The target is a RidA family protein from Rhodobacterales: MAQSIHVPGLQHTPPIPNAARVGPLLESGGIVGVDPATRQVPEDLAGQCAQMFANMRAILAAAGAEPSQVVKLTVWMVPGAGKEALDAEWLAMWPDAAQRPARQTFDGALKAPVRIQCAFTAWGGVKPHPTKVAAV

The starting binder is a nanobody (VHH): EVQLVESGGGVVQPGGSLRLSCAASGSTFKIYLMAWYRQAPGKQRELVALIKSDGTKYSADSVKGRFTISRVNAKDTVYLQMNSLRPEDTALYYCYMSVKEGGFRRAYWGQGTLVTVSS

This is the structural model for those sequences.
Amino acid sequence: MAQSIHVPGLQHTPPIPNAARVGPLLESGGIVGVDPATRQVPEDLAGQCAQMFANMRAILAAAGAEPSQVVKLTVWMVPGAGKEALDAEWLAMWPDAAQRPARQTFDGALKAPVRIQCAFTAWGGVKPHPTKVAAV
Amino acid sequence: EVQLVESGGGVVQPGGSLRLSCAASGSTFKIYLMAWYRQAPGKQRELVALIKSDGTKYSADSVKGRFTISRVNAKDTVYLQMNSLRPEDTALYYCYMSVKEGGFRRAYWGQGTLVTVSS
């Protein structure tokens, strides 16, 4: 059975989790640049991209996962969008060229005002917090 | 509102050095990522270097060993030290910052500062 991952403030309108895990496999749903406090997206693409990566980190953390476990990032952007901000956040998350996930970017029919969305696939177990040992 | 002001561009001979700076000013904000991009004539804008608040750095392969990005902790300022400049480094250099401002993630671009490397 899949374990559902939920992040406060990033809840979807439909009754779906932010990500799901079965064993070492972790799959995210759609991730957009919504601000978890205000539930609004930034007006410009670069702001949405920055918030989208912040939200991805929150989902990874809630799943007990790290960016190093991501195998593929799929990105959808409004047609004609420049990739400068995407590349900045991408290189900041994965600065080592030998350890980057796969990436595929599509033009997407995104629901306004969303201009960028992503989803990730990750592989690996849950990482324990360094200062705690969970009791079962 | 956040405004980015670049400076330090100019004309320099091959092998020379320049230091670009970019200062953020405006309302209350917290900077998450600072970067330098460049756009040469007829080319797409490319990332040159970035630095995050957690100390993460990246430099493009074309500039590794020659360009160094840095920041001043007490200021909202990012620098790009450009050494051993080559004619192919000629471009309009843009500052980029990703910030959290009033509960929102926002991104800002500077107007650009021109660097010309020629004899």
């Amino acid at each position: 059975m899949a374990q559902s991952i939920h992040v406060p403030g990033l809840q979807h309108t439909p009754p779906i989790p932010n990500a799901a895990r079965v064993g070492p496999l972790l799959e995210s749903g759609g991730i957009v640049g919504v601000d978890p406090a205000t539930r609004q997206v930034p007006e410009d693409l670069a702001g949405q991209c920055a918030q989208m990566f912040a939200n991805m980190r929150a989902i990874l953390a809630a799943a007990g996962a790290e960016p190093s476990q991501v195998v593929k990032l799929t990105v959808w952007m409004v047609p004609g969008a420049g990739k400068e901000a995407l590349d900045a956040e991408w290189l900041a998350m994965w600065p080592d060229a030998a350890q980057r996930p796969a990436r595929q970017t599509f033009d997407g029919a995104l629901k306004a005002p969303v201009r960028i969305q992503c989803a990730f696939t990750a592989w690996g177990g849950v990482k324990p917090h360094p200062t705690k040992v969970a009791a079962v | 509102e956040v405004q980015l002001v670049e400076s330090g561009g100019g004309v320099v001979q091959p092998g020379g050095s320049l230091r670009l700076s970019c200062a953020a000013s405006g309302s209350t904000f917290k900077i998450y990522l600072m970067a330098w991009y460049r756009q040469a004539p007829g080319k797409q804008r490319e990332l040159v270097a970035l630095i995050k608040s957690d100390g993460t750095k990246y430099s493009a392969d074309s500039v590794k060993g020659r360009f160094t990005i840095s920041r001043v902790n007490a200021k909202d300022t990012v620098y790009l030290q450009m050494n051993s400049l080559r004619p192919e480094d000629t471009a309009l250099y843009y500052c980029y910052m990703s910030v959290k401002e009033g509960g929102f993630r926002r991104a800002y671009w500077g107007q650009g500062t021109l660097v010309t490397v020629s004899s």

The site includes two helical stretches of the target, Ala46 to Arg57 and Glu84 to Ala92, which mix small alanines with larger, often charged side chains. Loops contribute Asp35, Gln40 to Asp44, Pro95 and Arg100.

All structures and binding effects here come from computation, not from experiment. Residues are numbered sequentially along each chain, not by an antibody scheme. Each design changes the template, meaning the best sequence so far. The first template is the starting nanobody, which the model cannot place reliably on the target.

## Design 1: L33K

What happens when Leu33 in the binder's CDR1 becomes lysine?

Result: Predicted binding is reduced. The swap puts a positive charge in place of a hydrophobic side chain, but neither version has a reliable pose, so contacts cannot explain the loss. Leu33 stays.

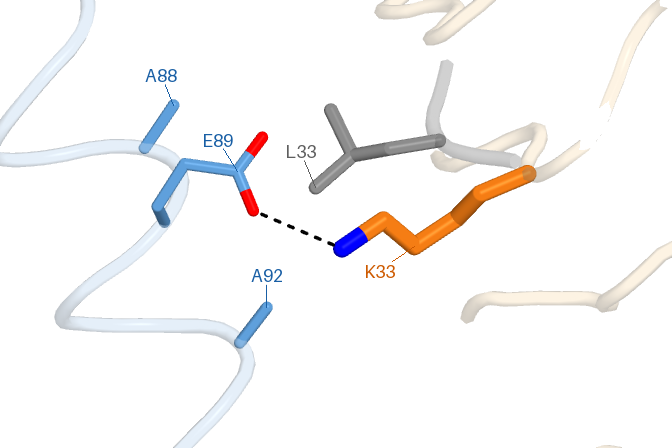
L33K near target Ala88, Glu89 and Ala92, with the old side chain gray, the new one orange and target residues blue. Each close-up shows one of several predicted models, with close polar atoms joined by dashes; a bond that most other predictions lack is treated as absent in the text.

## Design 2: L50P and S98T

How does the binder fare with proline at CDR2 position 50 and threonine at CDR3 position 98?

Result: It is less likely to bind, by the model, and both swaps are dropped. Its placement remains uncertain. Proline restricts the backbone and might disturb the fold, but neither swap is tested alone.

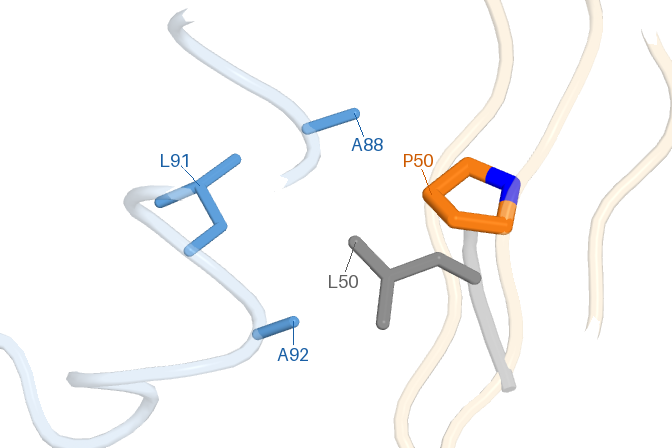
L50P beside target Ala88, Leu91 and Ala92.

## Design 3: L50F and Y58G

What follows from adding an aromatic ring at position 50 while removing one at 58, both in CDR2?

Result: Predicted binding is reduced, and the template stands. Again there is no dependable pose to inspect. The added bulk, the lost tyrosine or both could be responsible.

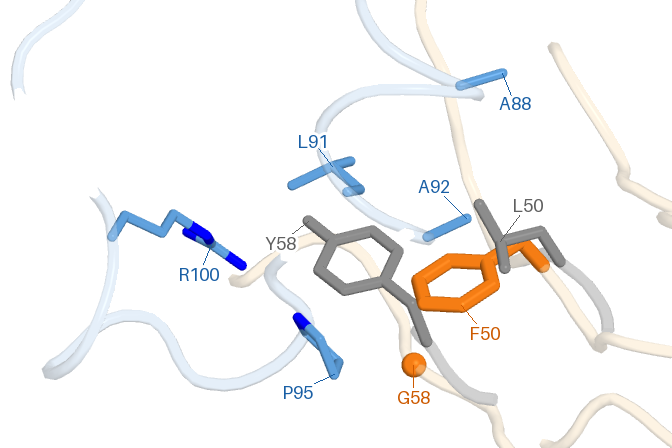
L50F and Y58G with target Ala88, Leu91, Ala92, Pro95 and Arg100.

## Design 4: F104M

What does replacing Phe104 with methionine do in CDR3?

Result: Predicted binding is improved. The binder now takes a defined position, with Met104 resting against target Gln40 and Pro42. A flexible, nonpolar chain may follow the shape of this loop better than a rigid ring. This design becomes the template.

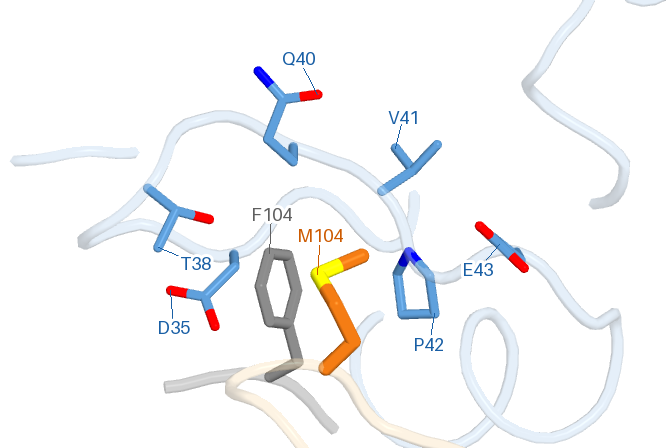
F104M by target Asp35, Thr38 and Gln40 to Glu43.

## Design 5: R106Y

What is the effect of tyrosine in place of Arg106 in CDR3?

Result: The binder is much less likely to bind, by the model. Arg106 only grazes target Glu43, Asp44 and Gly47, yet with tyrosine the pose becomes unreliable. Its positive charge may complement the two acidic residues even without close contact. Arg106 is retained.

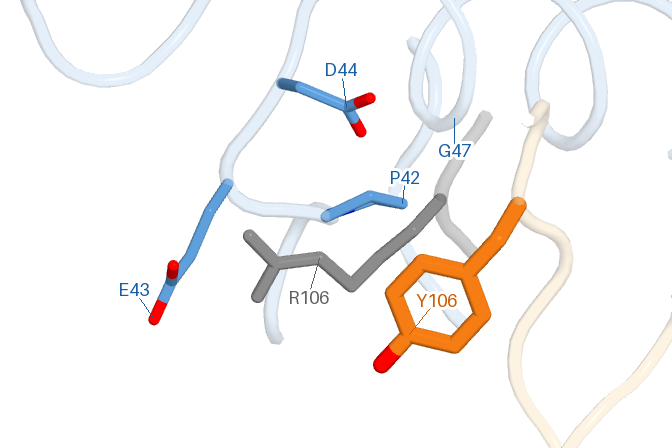
R106Y near target Pro42, Glu43, Asp44 and Gly47.

## Design 6: R105S

How does the binder respond when the neighboring Arg105 is shortened to serine?

Result: Predicted binding is sharply reduced. Arg105 lies against target Gly47, Ala50 and Gln51 and hydrogen-bonds to Gln51. Serine is probably too short to cover this helix surface, and the model can no longer place the binder with confidence. The swap is discarded.

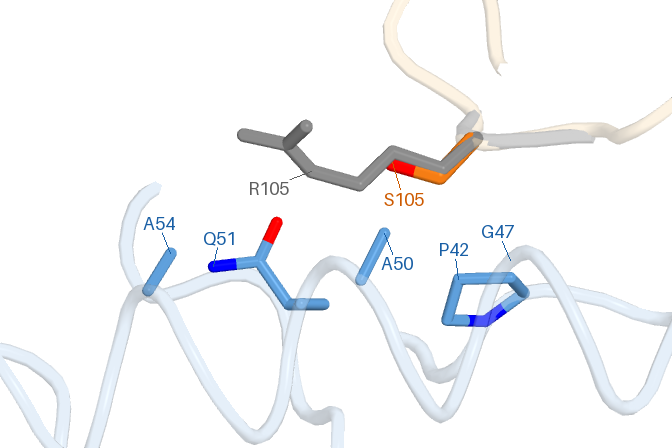
R105S, laid onto the earlier design's pose, with target Pro42, Gly47, Ala50, Gln51 and Ala54.

## Design 7: R105Y

What happens when Arg105 becomes tyrosine?

Result: Predicted binding is reduced, though less severely than with serine. Tyrosine keeps much of the bulk but gives up arginine's charge and flexibility. With no trustworthy pose, its contacts are unknown. The template keeps Arg105.

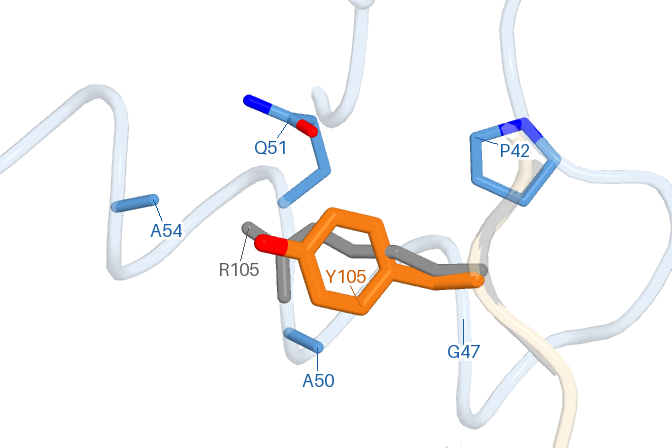
R105Y facing target Pro42, Gly47, Ala50, Gln51 and Ala54.

## Design 8: K52R

What comes of exchanging Lys52 for arginine in CDR2?

Result: Predicted binding is greatly improved. Both side chains lean on target Ala92 and sit close to the like charge of target Arg57, so the contacts do not explain the gain. Arginine's flat tip spreads its charge and may tolerate that neighbor better. K52R joins F104M in the template.

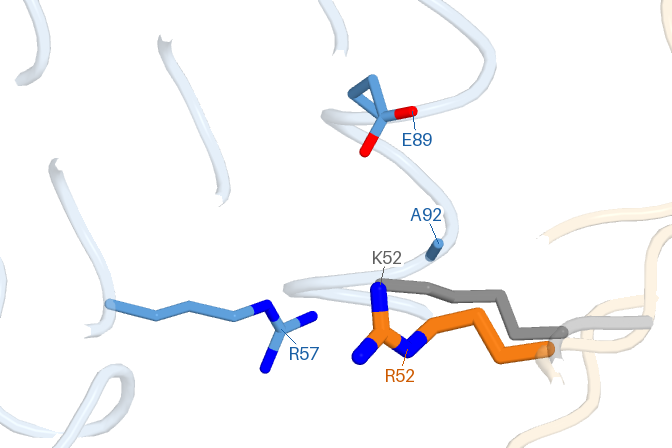
K52R beside target Arg57, Glu89 and Ala92.

## Design 9: M104E

How does glutamate compare with Met104 in CDR3?

Result: The model rates this design far less likely to bind. Met104 nestles against target Gln40, Val41 and Pro42, whereas glutamate leaves the binder without a settled pose. A negative charge probably suits this partly nonpolar patch poorly, especially with target Asp35 and Glu43 nearby. Met104 stays.

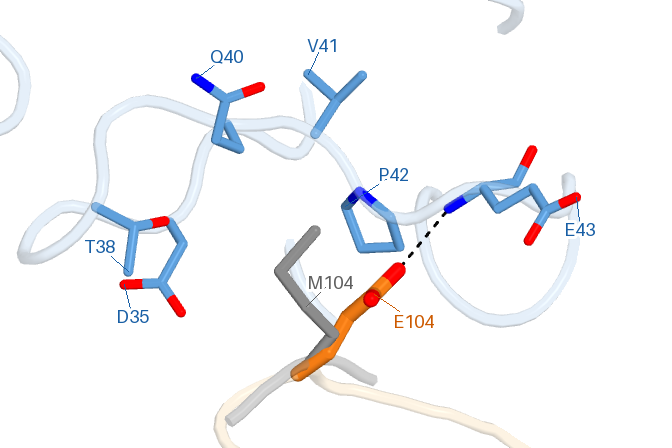
M104E by target Asp35, Thr38 and Gln40 to Glu43.

## Design 10: Y32H and R105Y

What happens when histidine at CDR1 position 32 is combined with tyrosine at CDR3 position 105?

Result: Predicted binding is improved, and both swaps enter the template. Tyr32 touches target Ala50, while His32 instead meets target Glu89 and hydrogen-bonds to it, a natural pairing for a histidine ring and a carboxylate. Tyr105 covers target Gly47, Ala50 and Gln51 as arginine does, without the hydrogen bond to Gln51.

R105Y alone is unfavorable in design 7, but that template also lacks K52R. The gain therefore cannot be assigned to either swap by itself.

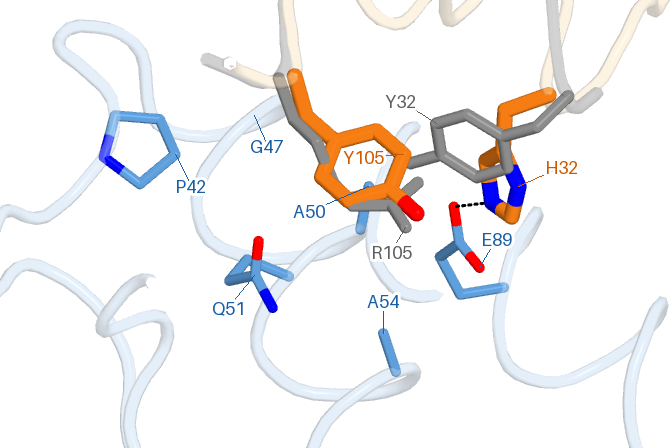
Y32H and R105Y with target Pro42, Gly47, Ala50, Gln51, Ala54 and Glu89.

## Design 11: Y105S

What does serine do in place of the binder's Tyr105?

Result: Predicted binding is greatly reduced. Serine still touches target Gly47 but loses Ala50 and Gln51. Elsewhere, binder Lys100 gains a salt bridge to target Asp35 and a hydrogen bond to Gln51, and binder Ala107 meets target Ala46. These additions apparently cannot make up for the lost coverage of the helix, and Tyr105 is kept.

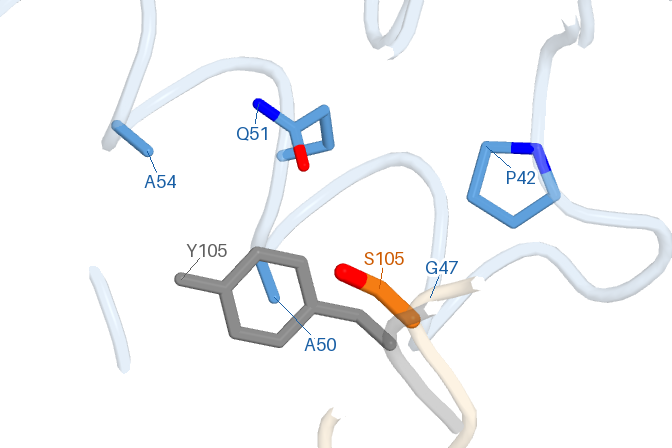
Y105S facing target Pro42, Gly47, Ala50, Gln51 and Ala54.

## Design 12: T56I

What follows when Thr56 in CDR2 becomes isoleucine?

Result: Predicted binding is essentially unchanged. Thr56 touches target Pro95, while Ile56 touches Ala92 instead, and binder Tyr96 picks up a contact with target Ala85. The rearrangement seems to be an even trade, so the template keeps threonine.

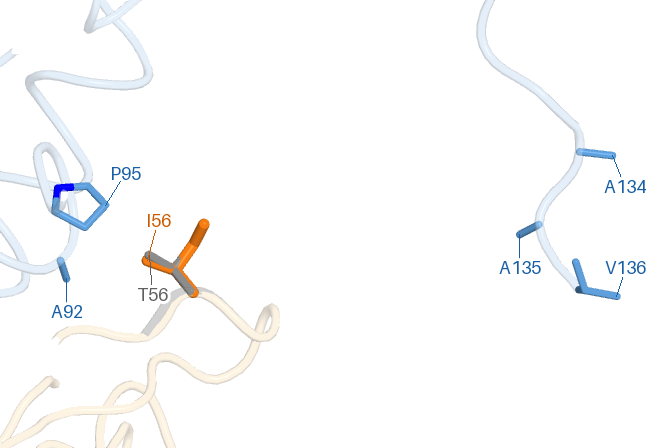
T56I among target Ala92, Pro95, Ala134, Ala135 and Val136.

## Design 13: Y105L

How does the binder fare with leucine replacing Tyr105?

Result: It is far less likely to bind, by the model, and its placement becomes uncertain. Leucine is shorter and lacks the flat face that tyrosine lays over target Gly47, Ala50 and Gln51. Being hydrophobic is apparently not enough here, and the swap is dropped.

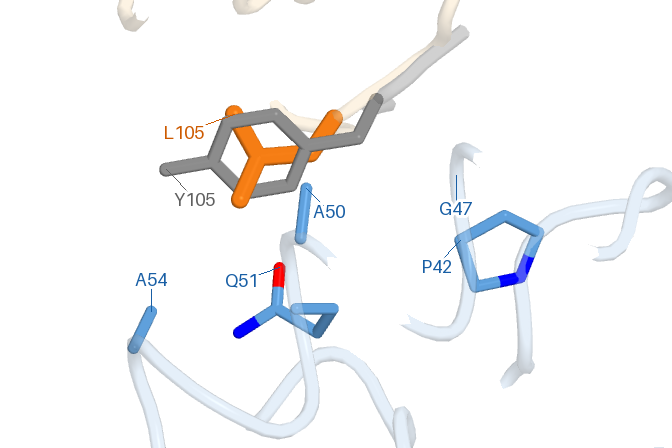
Y105L facing target Pro42, Gly47, Ala50, Gln51 and Ala54.

## Design 14: Y105H

What is the effect of histidine replacing Tyr105?

Result: Predicted binding is reduced, though less than with serine or leucine. His105 touches the same target residues, Gly47, Ala50 and Gln51, so the partners alone do not explain the drop. Its smaller, more polar ring may cover them less fully. Tyr105 remains.

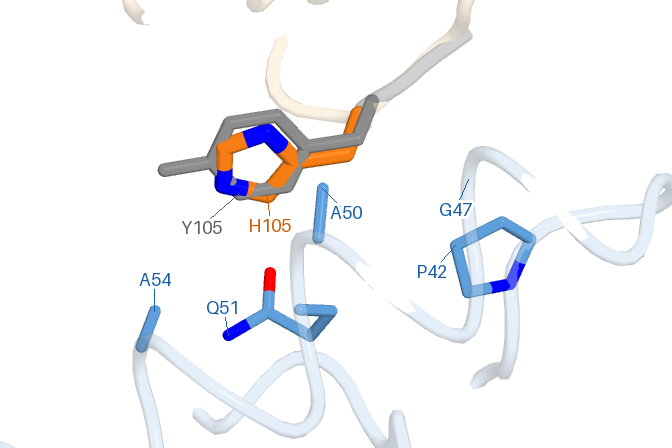
Y105H facing target Pro42, Gly47, Ala50, Gln51 and Ala54.

## Design 15: L50I and D54T

What happens with isoleucine at position 50 and threonine at 54, both in CDR2?

Result: Predicted binding is strongly reduced, and neither swap is kept. Leu50 fits against target Ala88, Leu91 and Ala92, while isoleucine, which branches nearer the backbone, misses Ala92. Position 54 has no consistent target contact with either side chain, though it could influence the loop's shape. Either swap may contribute to the loss.

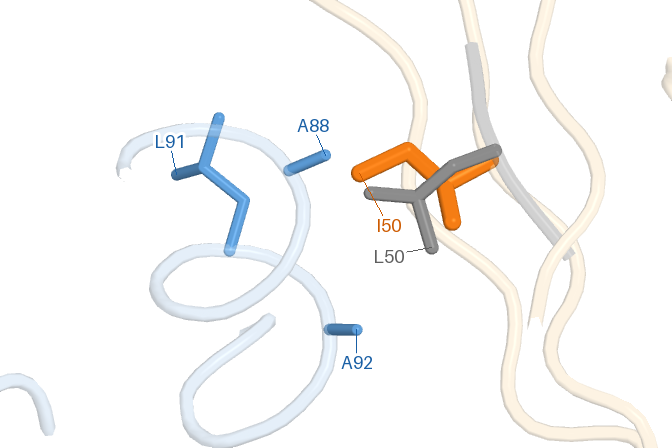
L50I beside target Ala88, Leu91 and Ala92.

## The best design

Design 10 is the best overall, carrying Y32H, K52R, F104M and R105Y: EVQLVESGGGVVQPGGSLRLSCAASGSTFKIHLMAWYRQAPGKQRELVALIRSDGTKYSADSVKGRFTISRVNAKDTVYLQMNSLRPEDTALYYCYMSVKEGGMYRAYWGQGTLVTVSS

Its predicted binding is greatly improved over the start, and the model is confident of its interface.

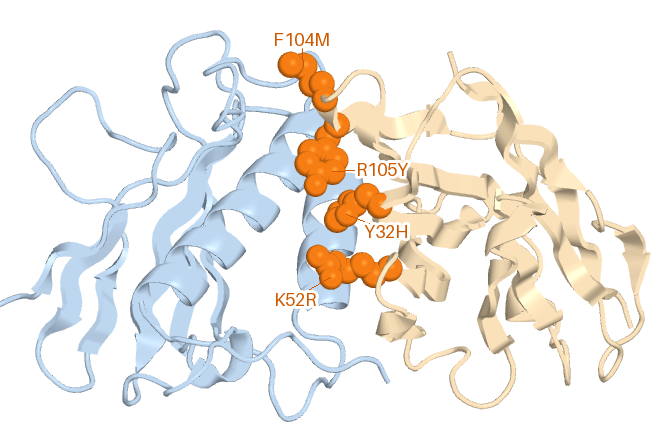
The final complex, with the target pale blue, the binder pale orange and side chains that differ from the start as orange spheres.

## What this target wants

In CDR3, the predictions favor flexible, uncharged Met104 against target Val41 and Pro42, and a large side chain at 105 over target Gly47, Ala50 and Gln51. Tyrosine is the best tested there once His32 and Arg52 are present. Arginine is preferred to tyrosine at 106, near the target's acidic loop residues, and the backbone of binder Ala107 hydrogen-bonds to target Asp44.

Around the other helix, the favored design pairs His32 with target Glu89 and sets Arg52 against target Ala92 and Arg57, despite the like charge. Binder Leu33, Leu47, Leu50 and Tyr58 together cover the nonpolar surface of target Ala88, Leu91, Ala92 and Pro95. Framework Tyr37 and Trp109 meet target Glu84, with Tyr37 hydrogen-bonding to its backbone, though neither is varied here. Binder position 56 accepts threonine or isoleucine.

The predictions disfavor lysine at 33, glutamate or a return to phenylalanine at 104, and serine, leucine or histidine at 105. Every design that replaces Leu50 also fares worse, although each carries a second swap, so keeping that leucine is the cautious choice.